# Reshaping a nanobody against an iron-sulfur cluster assembly protein

The target, a bacterial iron-sulfur cluster assembly accessory protein: MSNSATVEQPRNILNLTERAIGQVRSMWQDAPADRGRPLRVYVEQGGCSGMQYGLVFDEIRDGDVVQQHDDVQVVVDPVSAGYLAGSDVDFSDELMGGGFKINNPKARQSCGCGRSFEA

The starting binder, a 117-residue nanobody: QVQLVESGGGLVQPGGSLRLSCAASRSLSYFSSVGWYRQAPGKERESVASHSYRGSTYYADSVKGRFTISRDNAKNTVYLQMNSLKPEDTAVYYCTTWQLLLNRKSWGQGTQVTVSS

The two are predicted to dock like this:
Amino acid sequence: MSNSATVEQPRNILNLTERAIGQVRSMWQDAPADRGRPLRVYVEQGGCSGMQYGLVFDEIRDGDVVQQHDDVQVVVDPVSAGYLAGSDVDFSDELMGGGFKINNPKARQSCGCGRSFEA
Amino acid sequence: QVQLVESGGGLVQPGGSLRLSCAASRSLSYFSSVGWYRQAPGKERESVASHSYRGSTYYADSVKGRFTISRDNAKNTVYLQMNSLKPEDTAVYYCTTWQLLLNRKSWGQGTQVTVSS
Repeated sequence: MSNSATVEQPRNILNLTERAIGQVRSMWQDAPADRGRPLRVYVEQGGCSGMQYGLVFDEIRDGDVVQQHDDVQVVVDPVSAGYLAGSDVDFSDELMGGGFKINNPKARQSCGCGRSFEA
Repeated sequence: QVQLVESGGGLVQPGGSLRLSCAASRSLSYFSSVGWYRQAPGKERESVASHSYRGSTYYADSVKGRFTISRDNAKNTVYLQMNSLKPEDTAVYYCTTWQLLLNRKSWGQGTQVTVSS
């Protein structure tokens, strides 16, 4: 449906698993000062494959895509949203290569650790 | 391997001030956040302040208005300015860094702060 020039919230661009959401809550327990703060997922130049993902607790900023996953807000800046749309975000406790796992369907090649990709 | 070296602790009278420093072995831009924890005798370690690289600062309610976290990216150093110190602030203070994507947290050795008459 066509709309006026007003800002609209698009459909979720990231699909976070229960493991990923659970890990955010765990991180809030380890850092109570960040409790309830939005999780920012972003992309920047760098890494072994030219682009890299990043995570930070942050405030909502103008132009962000804002997604609600139970008690966790996830925010993505407009530029990063273009790179990340359709990605799954999971979490792994594995001894080697554990952490957040981003499966990005737009990536042509990913680093084995999952932190970098070729767009 | 990230190394964090704290300094600036010591003995101070109530109402006094101290400035803690934490030198990191890597650029601060590598971390999702940097911060300070403290542990008083017989108590659990608690978060005091944090500074998100791409976000804002946070403070525990018990220190808000009295403590200020800051950073100098050129020196890879994080600071904690502690004003109006109280006996309840007596603790070992630890510099911490966190890379959220990798779920990796690093700790310094700690520096003692003692607030006593």

Let's look at the site, numbering each chain sequentially rather than by an antibody scheme. The binder's CDR3 lies against the target's helical Q23 and M27, the strand around L55, and F100 and R115. CDR1 meets the same strand, while CDR2 reaches toward the target's A33, R37, Y42 and E59.

Every structure and effect described here comes from computational prediction, with nothing measured. Each round makes a replacement in the best binder so far, which we call the working design.

## Y to S at position 53

We begin in CDR2, where the binder's Y53 only grazes the target's V56. With serine here, the modelled interaction gets stronger, and we keep the replacement.

Serine itself only brushes the target's Y42 and V56. Next door, however, the binder's R54 now rests against the target's D58 and R40, despite sharing R40's charge. Removing the ring may let the loop settle closer.

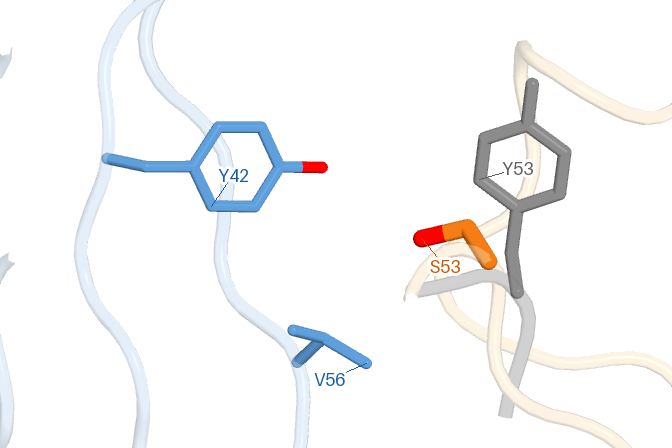
Y to S at binder position 53, with the old side chain in gray, the new one in orange, and the target's Y42 and V56 in blue. Each close-up shows one of several predicted models, with close polar atoms joined by dashes; some don't hold up in repeat predictions, and the text doesn't count them.

## Y to F at position 58

The binder's Y58, in CDR2, rests on the target's A33. Phenylalanine, which differs only by lacking the hydroxyl, ranks better and joins the working design.

The ring now lies against the target's R37, F57, D58 and E59. The binder's S47 gains contact with target A31 and a hydrogen bond to the A33 backbone, and its S50 bonds to target D34. Binder R54 stops packing against target R40, and binder S56 loses its bond to R37. Without a hydroxyl to satisfy, the ring probably finds a fuller fit.

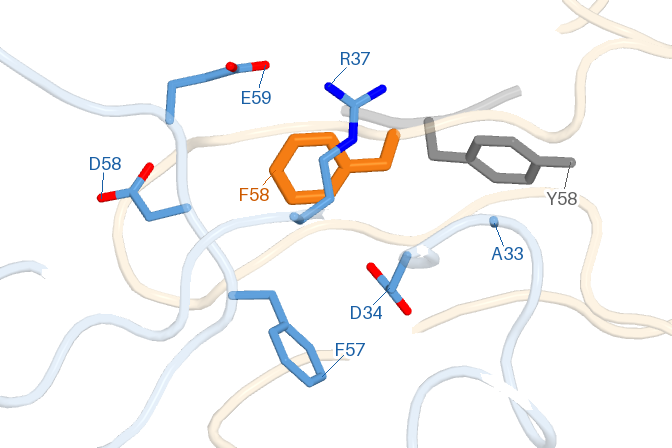
Y to F at binder position 58, with target A33, R37, F57, D58 and E59.

## L to V at position 100

In CDR3, the binder's L100 nestles among the target's M27, L55, V56 and F57. Valine is predicted to bind more weakly, so leucine stays.

The shorter side chain keeps three of those partners but misses target V56, and binder S47 loses its bond to the target's A33 backbone. This greasy patch seems to need leucine's reach.

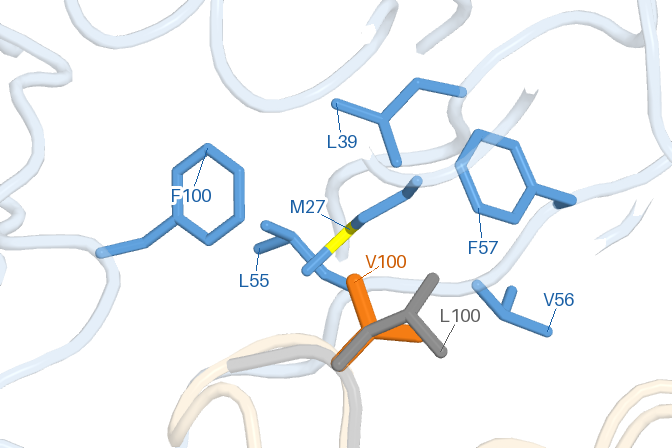
L to V at binder position 100, with target M27, L55, V56 and F57.

## F to S at position 58

The binder's F58 covers the target's R37, F57, D58 and E59. When serine takes its place, the modelled interface deteriorates, and we keep the ring.

Serine still touches target R37 and bonds to the A33 backbone, while binder R54 returns to target R40. Those contacts apparently cannot repay the loss of a broad packing surface.

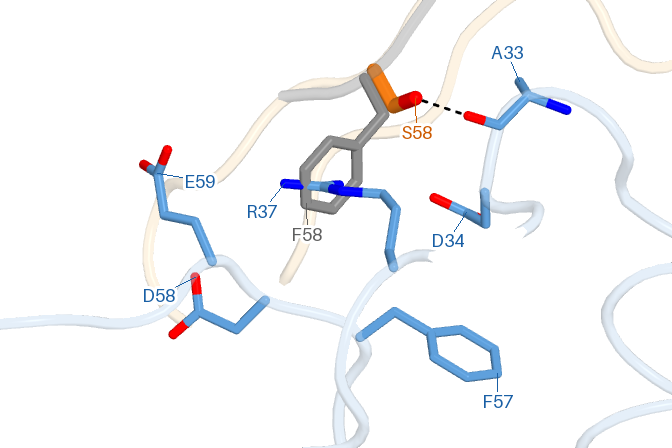
F to S at binder position 58, with target A33, R37, F57, D58 and E59.

## L to E at position 101

The binder's L101, in CDR3, contacts the target's Y53, L55 and R115, and its backbone bonds to that of target F100. Glutamate ranks far worse and is dropped.

The backbone bond and the L55 and R115 contacts survive, but target Y53 is lost and the binder shifts, breaking its S47 bond to target A33. No salt bridge forms with R115. The likely cost is a charge pushed into partly nonpolar surroundings.

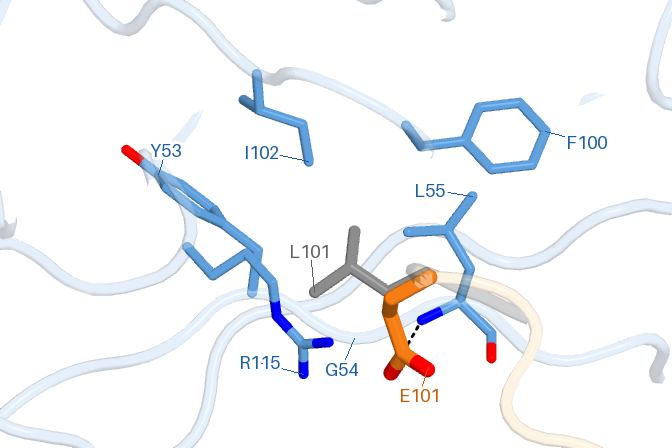
L to E at binder position 101, with target Y53, L55, F100 and R115.

## L to S at position 101

Now serine replaces the same leucine, the one lying against target Y53, L55 and R115. The modelled interaction gets weaker, and the working design stands.

Only the backbone bond to target F100 remains. The penalty is milder than with glutamate, which suggests that leaving this space empty costs less than putting a charge in it.

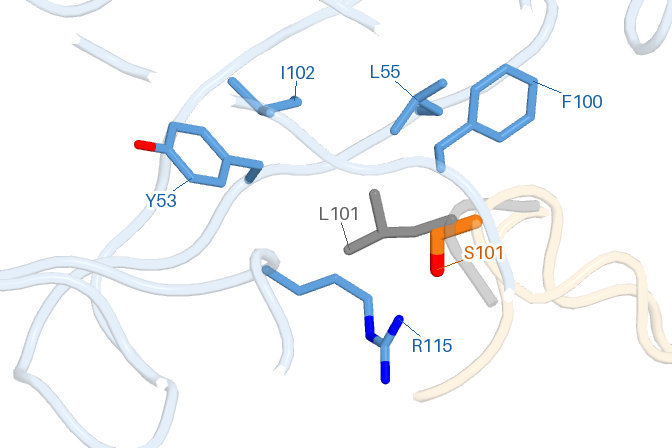
L to S at binder position 101, with target Y53, L55, F100 and R115.

## S to I at position 32

Over in CDR1, the binder's S32 hydrogen-bonds to the backbone of target L55. Isoleucine is predicted to be strongly deleterious, so we retain serine.

The variant has no reliable placement on the target, leaving no new contacts to interpret. Isoleucine lacks the hydroxyl, and its branched bulk may crowd the strand.

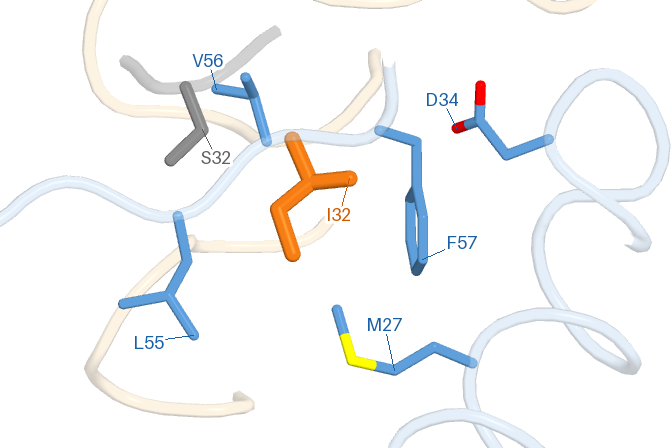
S to I at binder position 32, with target L55, V56 and F57.

## S to K at position 32

Lysine is next in place of the serine that bonds to the target's L55 backbone. This design ranks far worse and is set aside.

Again the binding arrangement is uncertain. Lysine can donate hydrogen bonds, but its amine sits on a long chain, probably too long for the spot serine occupies.

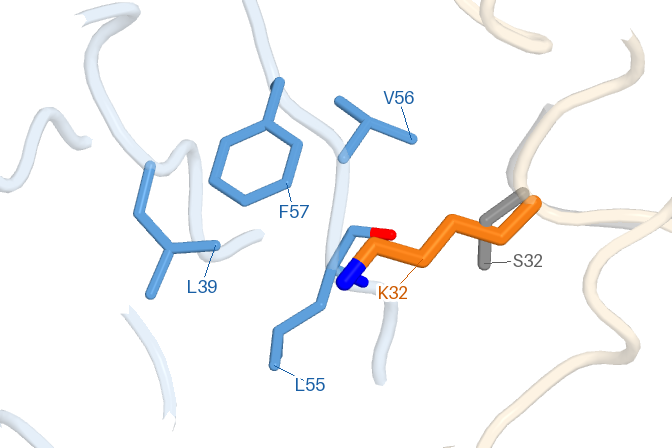
S to K at binder position 32, laid onto the earlier design's pose, with target L55, V56 and F57.

## F to P at position 58

We return to the binder's ring against target R37, F57, D58 and E59. With proline, the nanobody is predicted to bind more weakly, and phenylalanine remains.

Proline reaches only target A33 and R37. The binder's S47 and S50 lose their bonds to target A33 and D34, although its R54 and S56 regain R40 and R37. This largely reverses the rearrangement seen with phenylalanine, so being nonpolar is probably not enough.

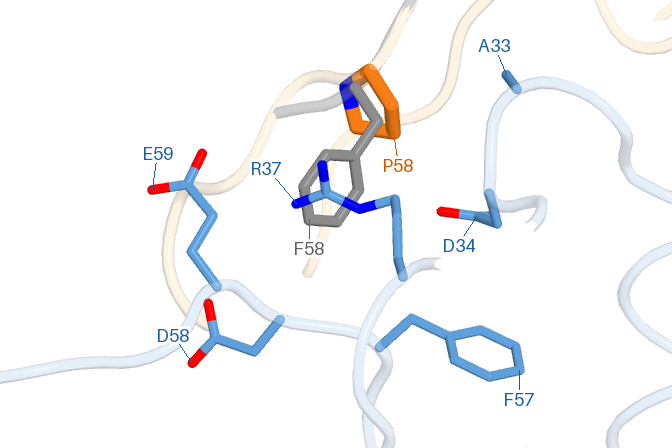
F to P at binder position 58, with target A33, D34, R37 and F57.

## N to I at position 103

The binder's N103, in CDR3, hydrogen-bonds to the target's Q23 and touches M27 and F91. On changing it to isoleucine, the modelled interface deteriorates sharply, so asparagine stays.

No dependable pose emerges. Despite the nonpolar neighbours, the amide's shape or polarity may matter, though we cannot tell which.

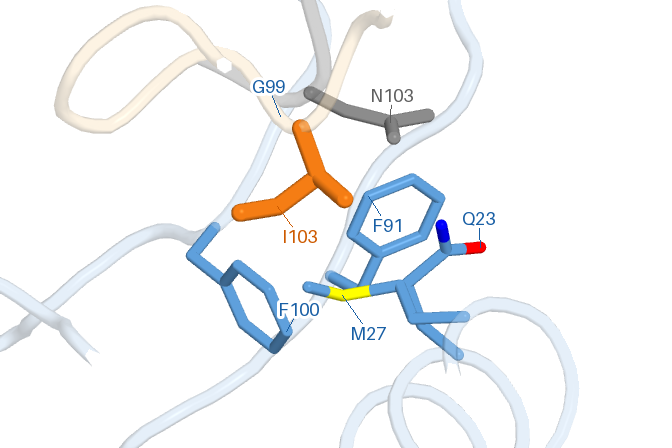
N to I at binder position 103, with target Q23, M27 and F91.

## Y to V at position 59

At the end of CDR2, the binder's Y59 makes only glancing contact with target A33. Valine is predicted to be deleterious and is not carried forward.

It has no consistent target contact. Binder F58 picks up target A33, but binder S47 and S50 lose their hold on target A31, A33 and D34. Tyrosine may therefore help indirectly, by supporting its neighbours.

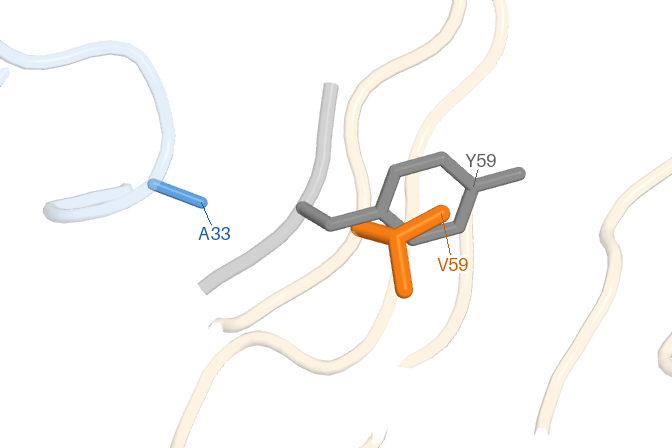
Y to V at binder position 59, with target A33.

## Q to D at position 99

The binder's Q99, in CDR3, just skims the target's R115. Aspartate is predicted to bind more tightly, and it enters the working design.

The new carboxylate forms a salt bridge with R115, which plausibly outweighs binder L101 losing contact with target Y53. Compare glutamate at binder position 101, which touched the same arginine without pairing with it: the placement of a charge seems to matter as much as its sign.

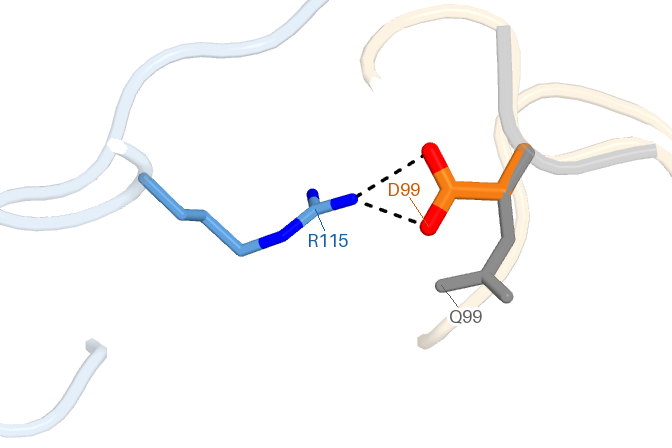
Q to D at binder position 99, with target R115.

## L to K at position 101

The binder's L101 now rests on target L55 and R115, still bonded to the F100 backbone. With lysine, the modelled interaction gets much weaker, and we keep leucine.

Lysine touches target Y53 and L55 but loses both R115 and the backbone bond. Binder S47 and F58 also lose their links to target A33 and E59. Repulsion from R115 may contribute, but since both charges fare badly, a preference for a nonpolar side chain is the simpler reading.

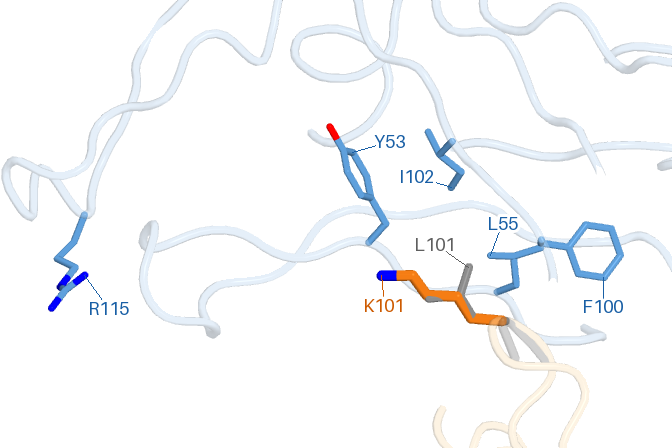
L to K at binder position 101, with target Y53, L55, F100 and R115.

## L to N at position 100

In the current working design, binder L100 lies on target L55, V56 and F57. Asparagine, similar in shape but polar, ranks far worse and is discarded.

It touches target M27 and L55 and bonds to the L55 backbone, but gives up V56 and F57. Among other changes, binder N103 regains its bond to target Q23, while binder W98 leaves M27. Taken with valine, this suggests that both reach and hydrophobicity count, and that added hydrogen bonds do not compensate.

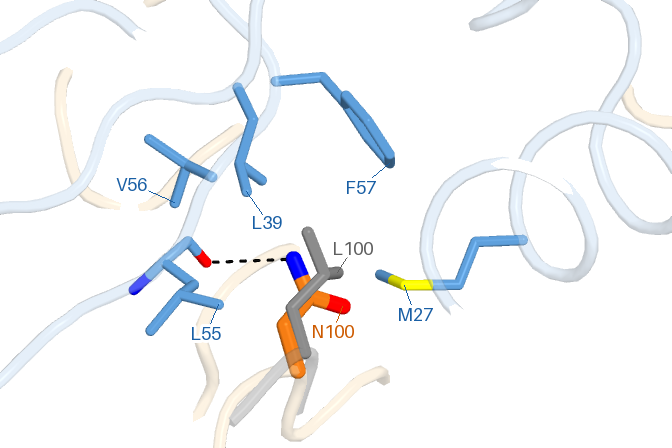
N in place of L at binder position 100, with target M27, L55, V56 and F57.

## S to R at position 32

Here arginine replaces the binder's S32, still bonded to the target's L55 backbone. The variant is predicted to bind far more weakly, so serine is retained.

As with isoleucine and lysine, no trustworthy pose results. All three are larger than serine and lack its hydroxyl, so crowding, the missing bond, or both could be responsible.

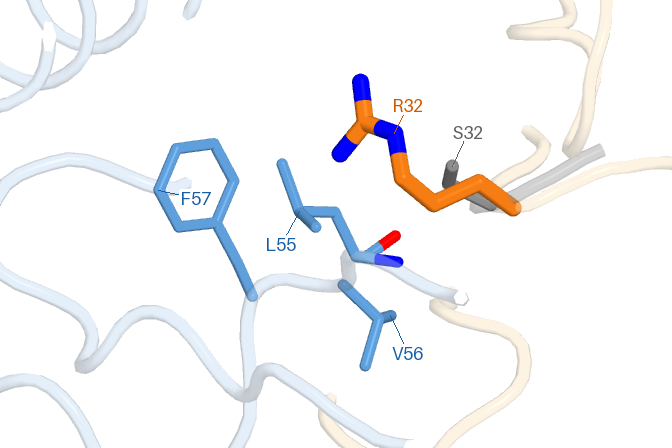
S to R at binder position 32, laid onto the earlier design's pose, with target L55, V56 and F57.

## S to L at position 52

The binder's S52, in CDR2, now makes only faint contact with target V56 and F57. Leucine proves strongly deleterious in the prediction and is left out.

It does pack against target V56, but binder S47 and S50 lose their contacts with target A31, A33 and D34. The extra bulk may prop the two surfaces apart.

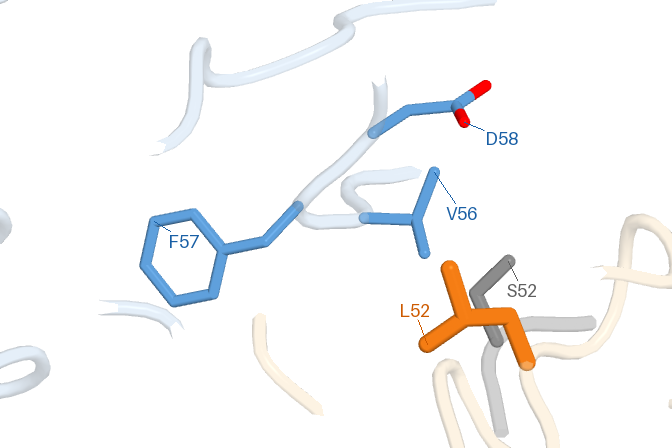
S to L at binder position 52, with target V56, F57 and D58.

## S to W at position 56

The binder's S56, also in CDR2, hydrogen-bonds to the target's D58 and R61. With tryptophan the modelled interface deteriorates greatly, and the working design is unchanged.

The ring lies on target R37, D58 and E59, and binder R54 gains a salt bridge to D58. Yet serine's bonds are gone, as are those from binder S32 and Y37 to the backbones of target L55 and D30. Accommodating the ring probably pulls the nanobody off these anchors.

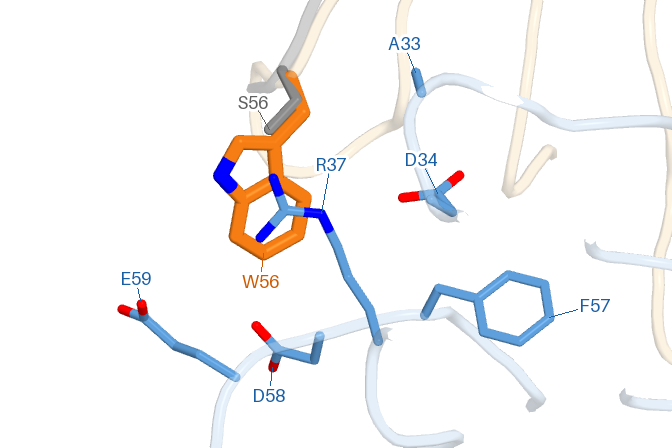
S to W at binder position 56, with the old binder laid onto the new pose and target R37, D58 and E59.

## What this target wants from a binder

The best design overall carries Y to S at position 53, Y to F at position 58 and Q to D at position 99. It ranks far better than the start, with a confidently predicted interface.

Its sequence: QVQLVESGGGLVQPGGSLRLSCAASRSLSYFSSVGWYRQAPGKERESVASHSSRGSTFYADSVKGRFTISRDNAKNTVYLQMNSLKPEDTAVYYCTTWDLLLNRKSWGQGTQVTVSS

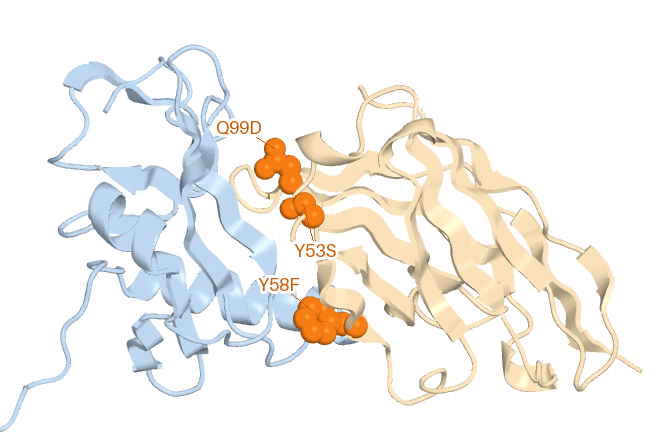
The final complex, with the target in pale blue, the binder in pale orange and the side chains that differ from the start as orange spheres.

In CDR3, the predictions favor leucines at binder positions 100 and 101, covering the target's L55 to F57 strand while the backbone pairs with target F100. They also favor aspartate at 99, facing target R115, and asparagine over isoleucine at 103, beside target M27 and F91. Binder W98 adds packing on target M27, A31 and F57, though it was never varied.

In CDR1 and CDR2, they favor serine at binder position 32 against the target's L55 backbone, and small serines at 52, 53 and 56. Phenylalanine at 58, supported perhaps by tyrosine at 59, goes with hydrogen bonds from binder S47 and S50 to target A33 and D34.

What the predictions disfavor is bulk at those serines, shorter or polar side chains at 100 and 101, and especially a charge at 101. A new local contact seems to be a poor trade when it disturbs the anchors around it.